Side-chain swaps in a minibinder against a DUF86 protein

A tryptophan sits on the helical face of this target, a DUF86 domain-containing protein from Chloroflexota. A phenylalanine, a leucine and a valine share the site with it, among polar and charged side chains. The binder is a helical miniprotein of 67 residues.

Target sequence: MPHNEQAQSYLWDMREAAREITGFMRGIKFHEFEKNKMLRSAVERQLLIIGEAAVHISPQYRNQRPEIAWINLIGFRNVLAHEYGETLLNRVWLAATVSVPELLAGLLKLLPDDEK

Starting binder sequence: MTEAERLIKDAKFILGIFKRQVEKNKNPSPVLEALKSVFKQMKKAGISDAEVQEFKNEVVRIIRENQ

In silico complex, binder last:
Amino acid sequence: MPHNEQAQSYLWDMREAAREITGFMRGIKFHEFEKNKMLRSAVERQLLIIGEAAVHISPQYRNQRPEIAWINLIGFRNVLAHEYGETLLNRVWLAATVSVPELLAGLLKLLPDDEK
Amino acid sequence: MTEAERLIKDAKFILGIFKRQVEKNKNPSPVLEALKSVFKQMKKAGISDAEVQEFKNEVVRIIRENQ
């Protein structure tokens, strides 16, 4: 199958996971995030889904879309595996509040309109 | 790596993100919350008030340079 068709399935997975994170984080302040391990675990799982999907998108496709921070998304699994405490808390917070909104905006430009 | 060394590394990393958000005219408030958290932990870890203040001074400088 063409690379673009395969990429669209993984891009779809990334967008849905980004939408989940956006929903989880709606109205959430830092102190609430700091105290809510269930929320953090849910966000972490969605970040893992994004990274795994990004790994499966071809390097050729990724190089054509530099507005998406592919290396950071793919590398976040390593952050989740090796970081702990306040370092991990801050990394997940920044991914959820800075990186994911930027990713979602980029994915909405790449994917077919799904509002129907 | 010691806890203090890790926290300094974290502060530098987050400050870089803060600078990019401000330079791109994006909302830096989520990044500031992470910075405040790291500064608090730096003090608990025994990092000097002067070294923490150097990071706080850089935050102010970035804001002033982008007004």

All the structures here, and every shift in binding, come from computation rather than experiment.

In the starting model, the binder's first helix runs past the target's Tyr84, Thr87, Arg91 and Leu94, and the loop after it reaches Glu102. Its second helix lies against the target's Phe30, Glu86, Asn90, Trp93, Leu94 and Thr97. Each trial alters the parent, meaning the best design so far, and is compared with it. Swaps always refer to binder residues.

The first trial is Gln21Leu/Glu33Met. Gln21, in the first helix, only grazes the target's Val98 and Glu102, while Glu33, in the second, rests against the target's Phe30. The pair underperforms in silico. Leu21 now meets Val98, Met33 stays on Phe30, and the binder's Ser37 gains a hydrogen bond to the target's Asn90. These contacts do not explain the loss, and neither swap can be singled out.

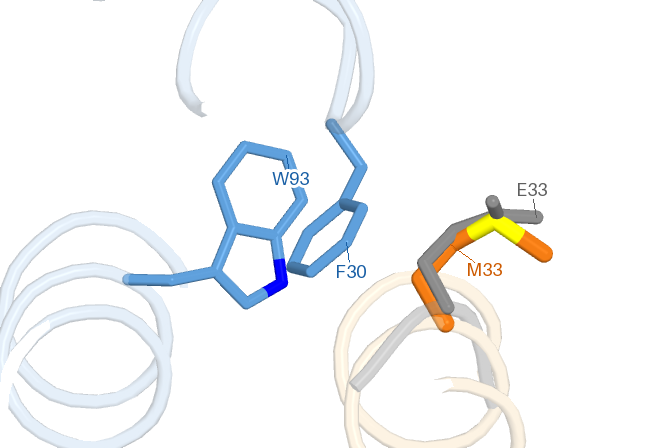
Glu33Met beside the target's Phe30 and Trp93, with the old side chain in gray, the new one in orange and target residues in blue. Only one of the repeated predictions is pictured each time, with dashes for its possible hydrogen bonds; only those that persist from model to model count as bonds in the text.

Val31Phe enlarges a second-helix residue that sits against the target's Leu94. The modelled interaction gets much weaker, and the binder can no longer be placed reliably. There are thus no new contacts to read, but the ring plausibly needs more room than this position offers.

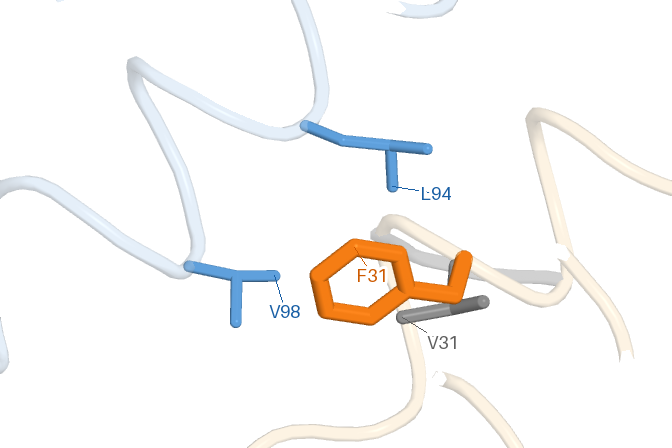
Val31Phe overlaid on the parent's pose, with the target's Leu94 and Val98.

Ile14Leu moves a side-chain branch in the first helix, where isoleucine touches the target's Asn90 and Leu94. The calculation strongly disfavors it. Leu14 keeps Leu94 but loses Asn90, and the binder's Ala34 comes away from Leu94, although its Gln41 gains a hydrogen bond to the target's Glu86. Since the two isomers are similar in size and hydrophobicity, shape is the likely issue.

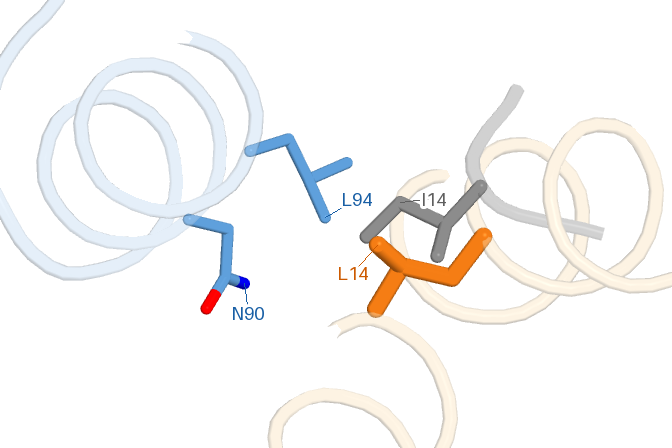
Ile14Leu with the target's Asn90 and Leu94.

Ala34Leu/Ser37Arg changes neighbouring turns of the second helix. Ala34 touches the target's Asn90 and Leu94, and Ser37 lies against its Phe30 while hydrogen bonding to Glu86. This variant is far inferior by the score, and no dependable pose emerges. Both side chains grow, so crowding is possible, but this trial cannot say whether one swap or the combination is responsible.

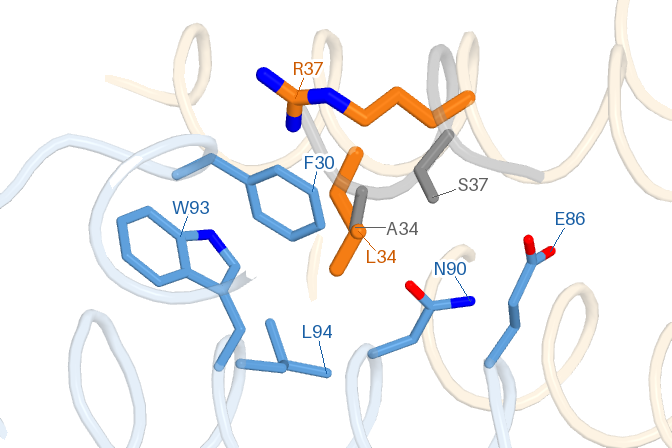
Ala34Leu/Ser37Arg among the target's Phe30, Glu86, Asn90, Trp93 and Leu94.

In Phe13Gly/Gln21Asn, both swaps fall in the first helix. Phe13 leans on the target's Arg91, and Gln21 skims Val98 and Glu102. Together they are predicted to impair binding severely. Gly13 makes no lasting contact, and Asn21 is as marginal as the glutamine was. The binder's Lys26 draws against Glu102, while its Ala34 loses the target's Asn90. Glycine removes the ring and tends to destabilize helices, which makes it a suspect, though it is not tested alone.

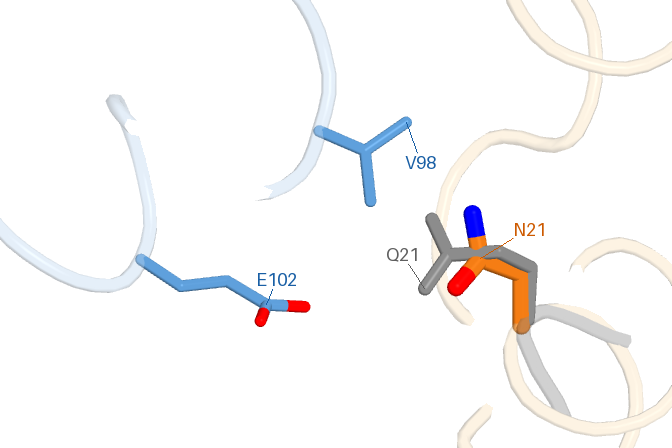
Gln21Asn near the target's Val98 and Glu102.

Ile14Met puts an unbranched chain in place of the isoleucine that meets the target's Asn90 and Leu94. The modelled interaction gets weaker. Met14 keeps both partners, and the binder's Asp10 gains a salt bridge to the target's Arg91, but its Ala34 loses Asn90. As with leucine, a change here disturbs the other helix, suggesting that isoleucine's shape helps seat the two together.

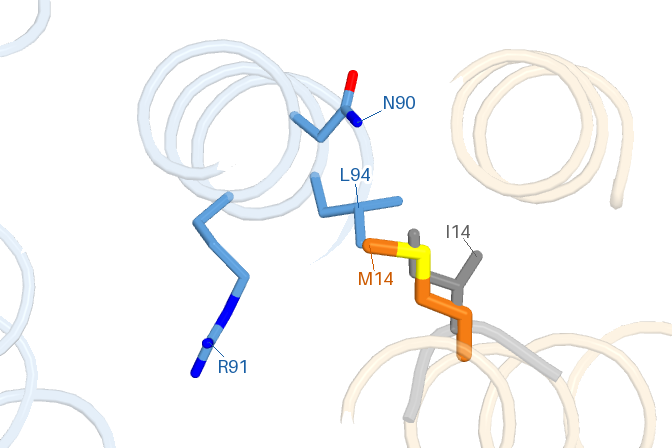
Ile14Met with the target's Asn90, Arg91 and Leu94.

Phe13Ile replaces the ring lying against the target's Arg91 with a branched aliphatic group. It is inferior by the score. Ile13, like glycine before it, finds no consistent partner on the target. Hydrophobicity alone seems insufficient, and the reach and flat face of phenylalanine probably suit the long arginine side chain.

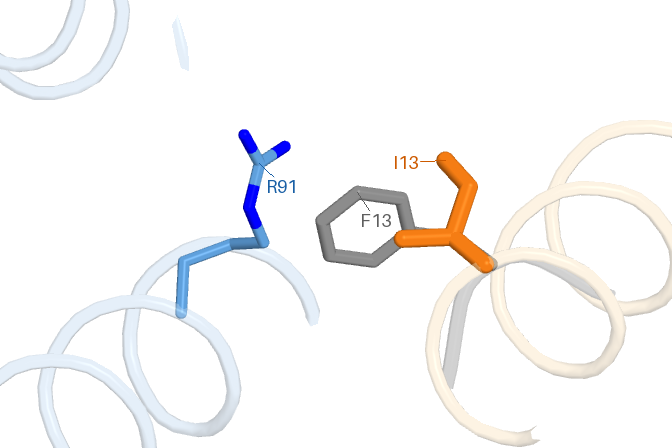
Phe13Ile beside the target's Arg91.

Gln21Met changes only the glutamine that brushes the target's Val98 and Glu102. The calculation disfavors it. Met21 settles against Val98, as leucine did, so an added nonpolar contact again comes without a predicted benefit. A polar tip may be more comfortable so near the glutamate, but the contacts do not settle this.

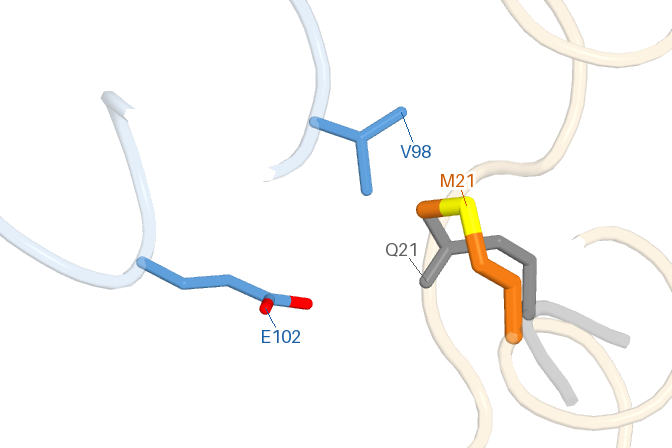
Gln21Met with the target's Val98 and Glu102.

Lys26Met takes the charge off a loop residue that forms a salt bridge with the target's Glu102. The variant underperforms in silico. Met26 makes only glancing contact with the glutamate. Because methionine keeps much of lysine's length, the missing charge is the likeliest cause.

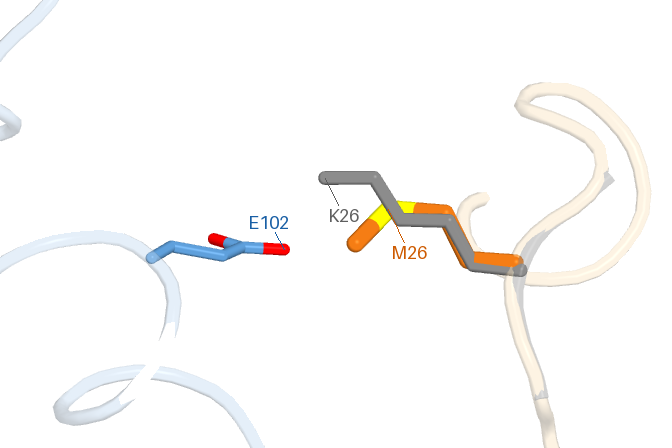
Lys26Met near the target's Glu102.

Lys24Arg alters a first-helix residue that has no persistent contact with the target. This swap is predicted to improve binding, and the variant becomes the parent. Arg24 forms a salt bridge with the target's Glu102. The charge is unchanged, so arginine's longer reach and broad guanidinium group presumably make the difference.

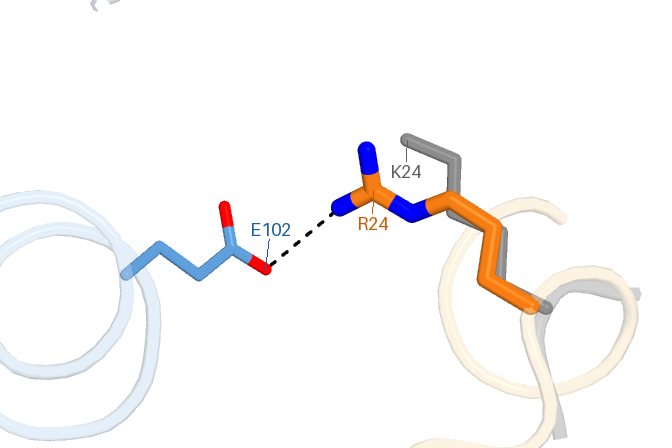
Lys24Arg with the target's Glu102.

Gln21Arg/Ser37Asn involves both helices. Gln21 is at the fringe of the target's Val98 and Glu102, and Ser37 touches its Phe30 and hydrogen bonds to Glu86. The result is essentially level by the score, so the parent stays. Arg21 lies against Val98 and pairs with Glu102, while Asn37 keeps serine's contacts and adds a hydrogen bond to the target's Asn90. Perhaps Glu102 already has enough positive partners, or the effects of the swaps cancel.

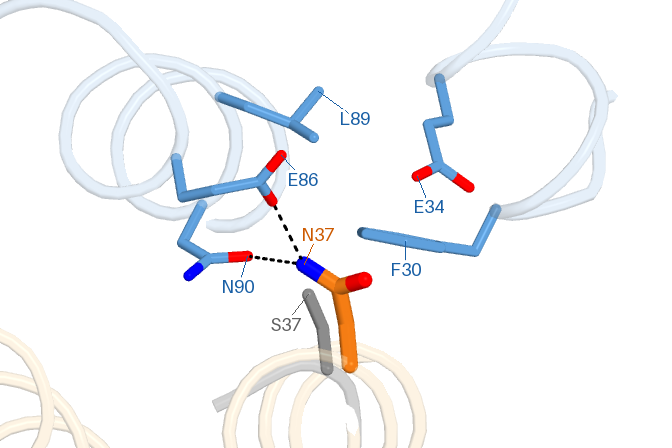
Ser37Asn among the target's Phe30, Glu34, Glu86, Leu89 and Asn90.

Next comes Asp10Thr/Val31Leu. Asp10, in the first helix, touches and hydrogen bonds to the target's Thr87, and Val31 meets its Leu94. The pair underperforms badly in silico, leaving the binder's placement uncertain. This echoes the earlier enlargement of Val31, but the loss of the Asp10 carboxylate could also be responsible.

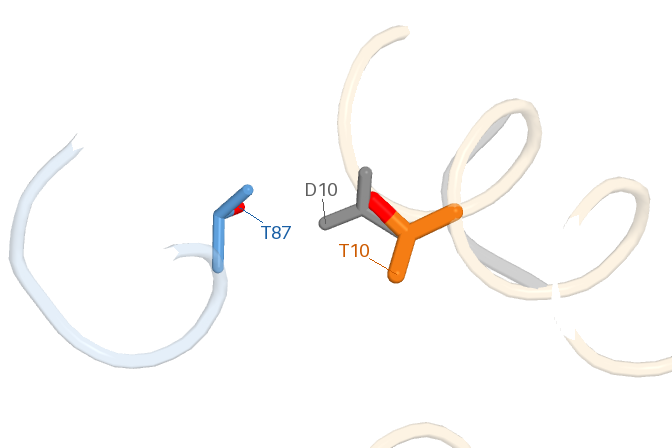
Asp10Thr overlaid on the parent's pose, with the target's Thr87.

Ala34Leu is now tried alone, replacing the methyl group that touches the target's Asn90 and Leu94. It outperforms the parent in silico and is carried forward. Leu34 keeps those partners and also reaches the target's Phe30 and Trp93, apparently filling space that alanine left empty. The interface adjusts around it: the binder's Ile17 gains Leu94 as Ile14 loses it, Glu33 hydrogen bonds to the backbone of Phe30, and Asp10 lets go of the target's Thr87. In hindsight, the earlier double swap probably suffered from Arg37, alone or together with the leucine, though that parent also lacked Arg24.

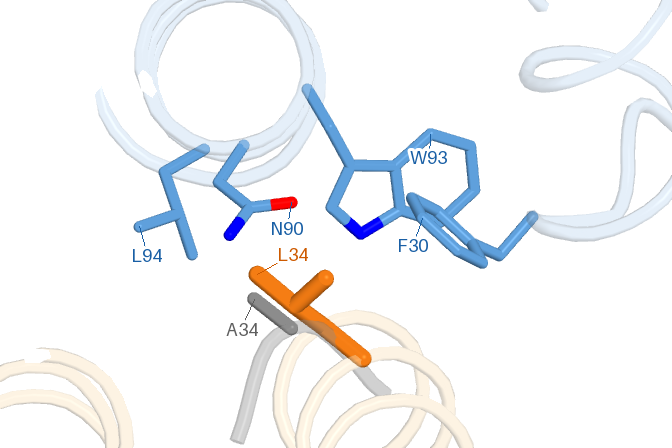
Ala34Leu among the target's Phe30, Asn90, Trp93 and Leu94.

Glu3Arg/Ile17Val returns to the first helix. Glu3 sits near the target's Glu86, which is also negative, and Ile17 rests on its Leu94 and Val98. The calculation favors the pair, and both swaps pass into the new parent. Arg3 forms a salt bridge with Glu86, Val17 keeps isoleucine's partners, and the binder's Asp10 regains its contact and hydrogen bond with the target's Thr87. Turning repulsion into attraction is an appealing explanation, but the smaller valine may also help the helix settle, and their shares cannot be separated.

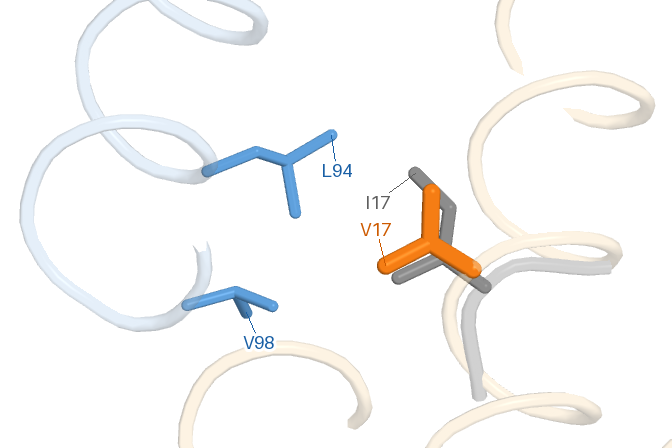
Ile17Val with the target's Leu94 and Val98.

Ile14Met is tried again in this parent, where the isoleucine only lightly brushes the target's Asn90 and Leu94. The modelled interaction becomes much weaker. Met14 lies against Asn90, but the binder's Val17 loses Leu94 and its Asp10 fits less closely against the target's Thr87. Once more, Ile14 seems to matter through the way it positions other binder residues.

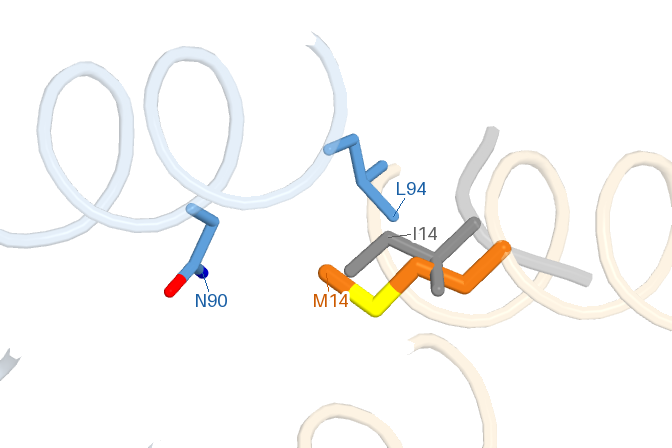
Ile14Met beside the target's Asn90 and Leu94.

Ser37Ala removes the hydroxyl from a residue whose partner is now just the target's Phe30. Predicted binding is about the same, and the parent is retained. Ala37 still touches the ring, so the hydroxyl appears dispensable at this stage.

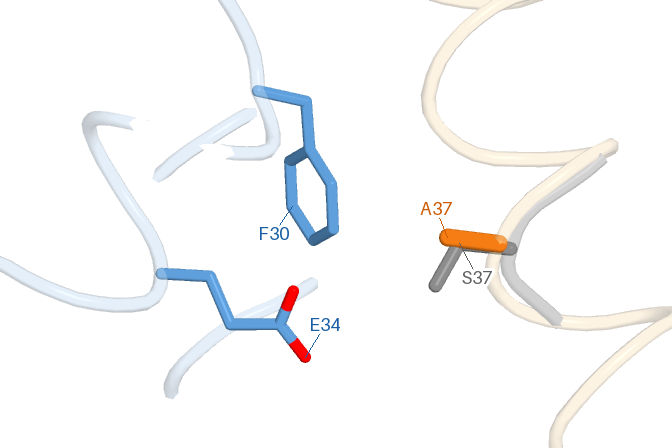
Ser37Ala with the target's Phe30 and Glu34.

Glu33Lys reverses the charge of the second-helix residue that hydrogen bonds to the backbone of the target's Phe30. It is predicted to impair binding sharply and is dropped. Lys33 loses that bond and sits near the target's Lys29. A lysine cannot accept a hydrogen bond from a backbone amide, and repulsion between the positive charges probably adds to the cost.

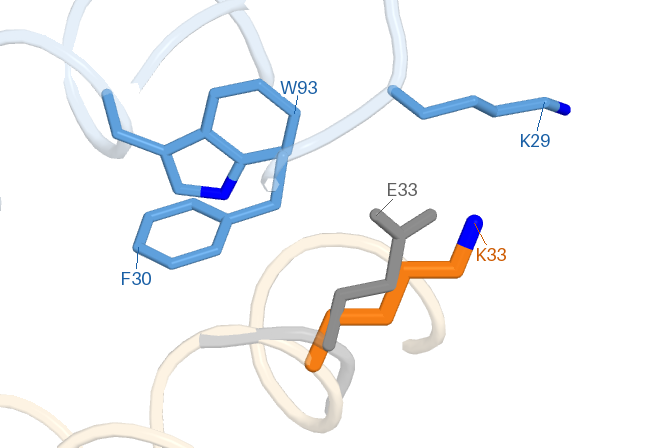
Glu33Lys near the target's Lys29, Phe30 and Trp93.

The best design overall carries Glu3Arg/Ile17Val/Lys24Arg/Ala34Leu. It is far superior to the start by the score, and its interface is predicted with confidence.

Final binder sequence: MTRAERLIKDAKFILGVFKRQVERNKNPSPVLELLKSVFKQMKKAGISDAEVQEFKNEVVRIIRENQ

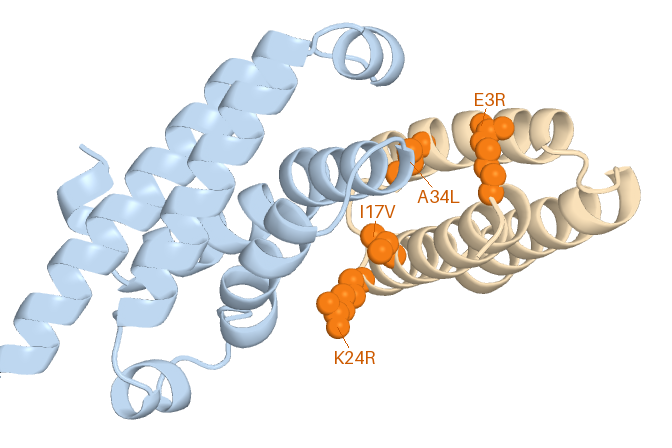
The final complex, with the target in pale blue, the binder in pale orange and the side chains that differ from the start as orange spheres.

For this target, the predictions favor a closely fitted nonpolar centre. The binder's Leu34 spans the target's Phe30, Asn90, Trp93 and Leu94. Val17 and Val31 also meet Leu94, and Phe13 covers both Leu94 and Arg91, where an aromatic ring is preferred. The binder's Pro30, never varied, lies against the target's Trp93 and Thr97, with a backbone hydrogen bond to the tryptophan. Isoleucine is favored at binder position 14 even when it has little direct contact.

Around that centre, the predictions favor complementary polar groups: Arg3 opposite the target's Glu86, Asp10 at its Thr87, and Glu33 at the backbone of its Phe30. They also favor Arg24 and Lys26 near the target's Glu102, although those salt bridges are not evident in the final model. Binder position 37 accepts serine or alanine, and position 21 does well enough with glutamine beside the target's Val98. The changes to avoid, by these calculations, are extra bulk at binder position 31, leucine or methionine at 14, loss of the ring at 13, methionine at 21 or 26, a positive charge at 33 and probably arginine at 37.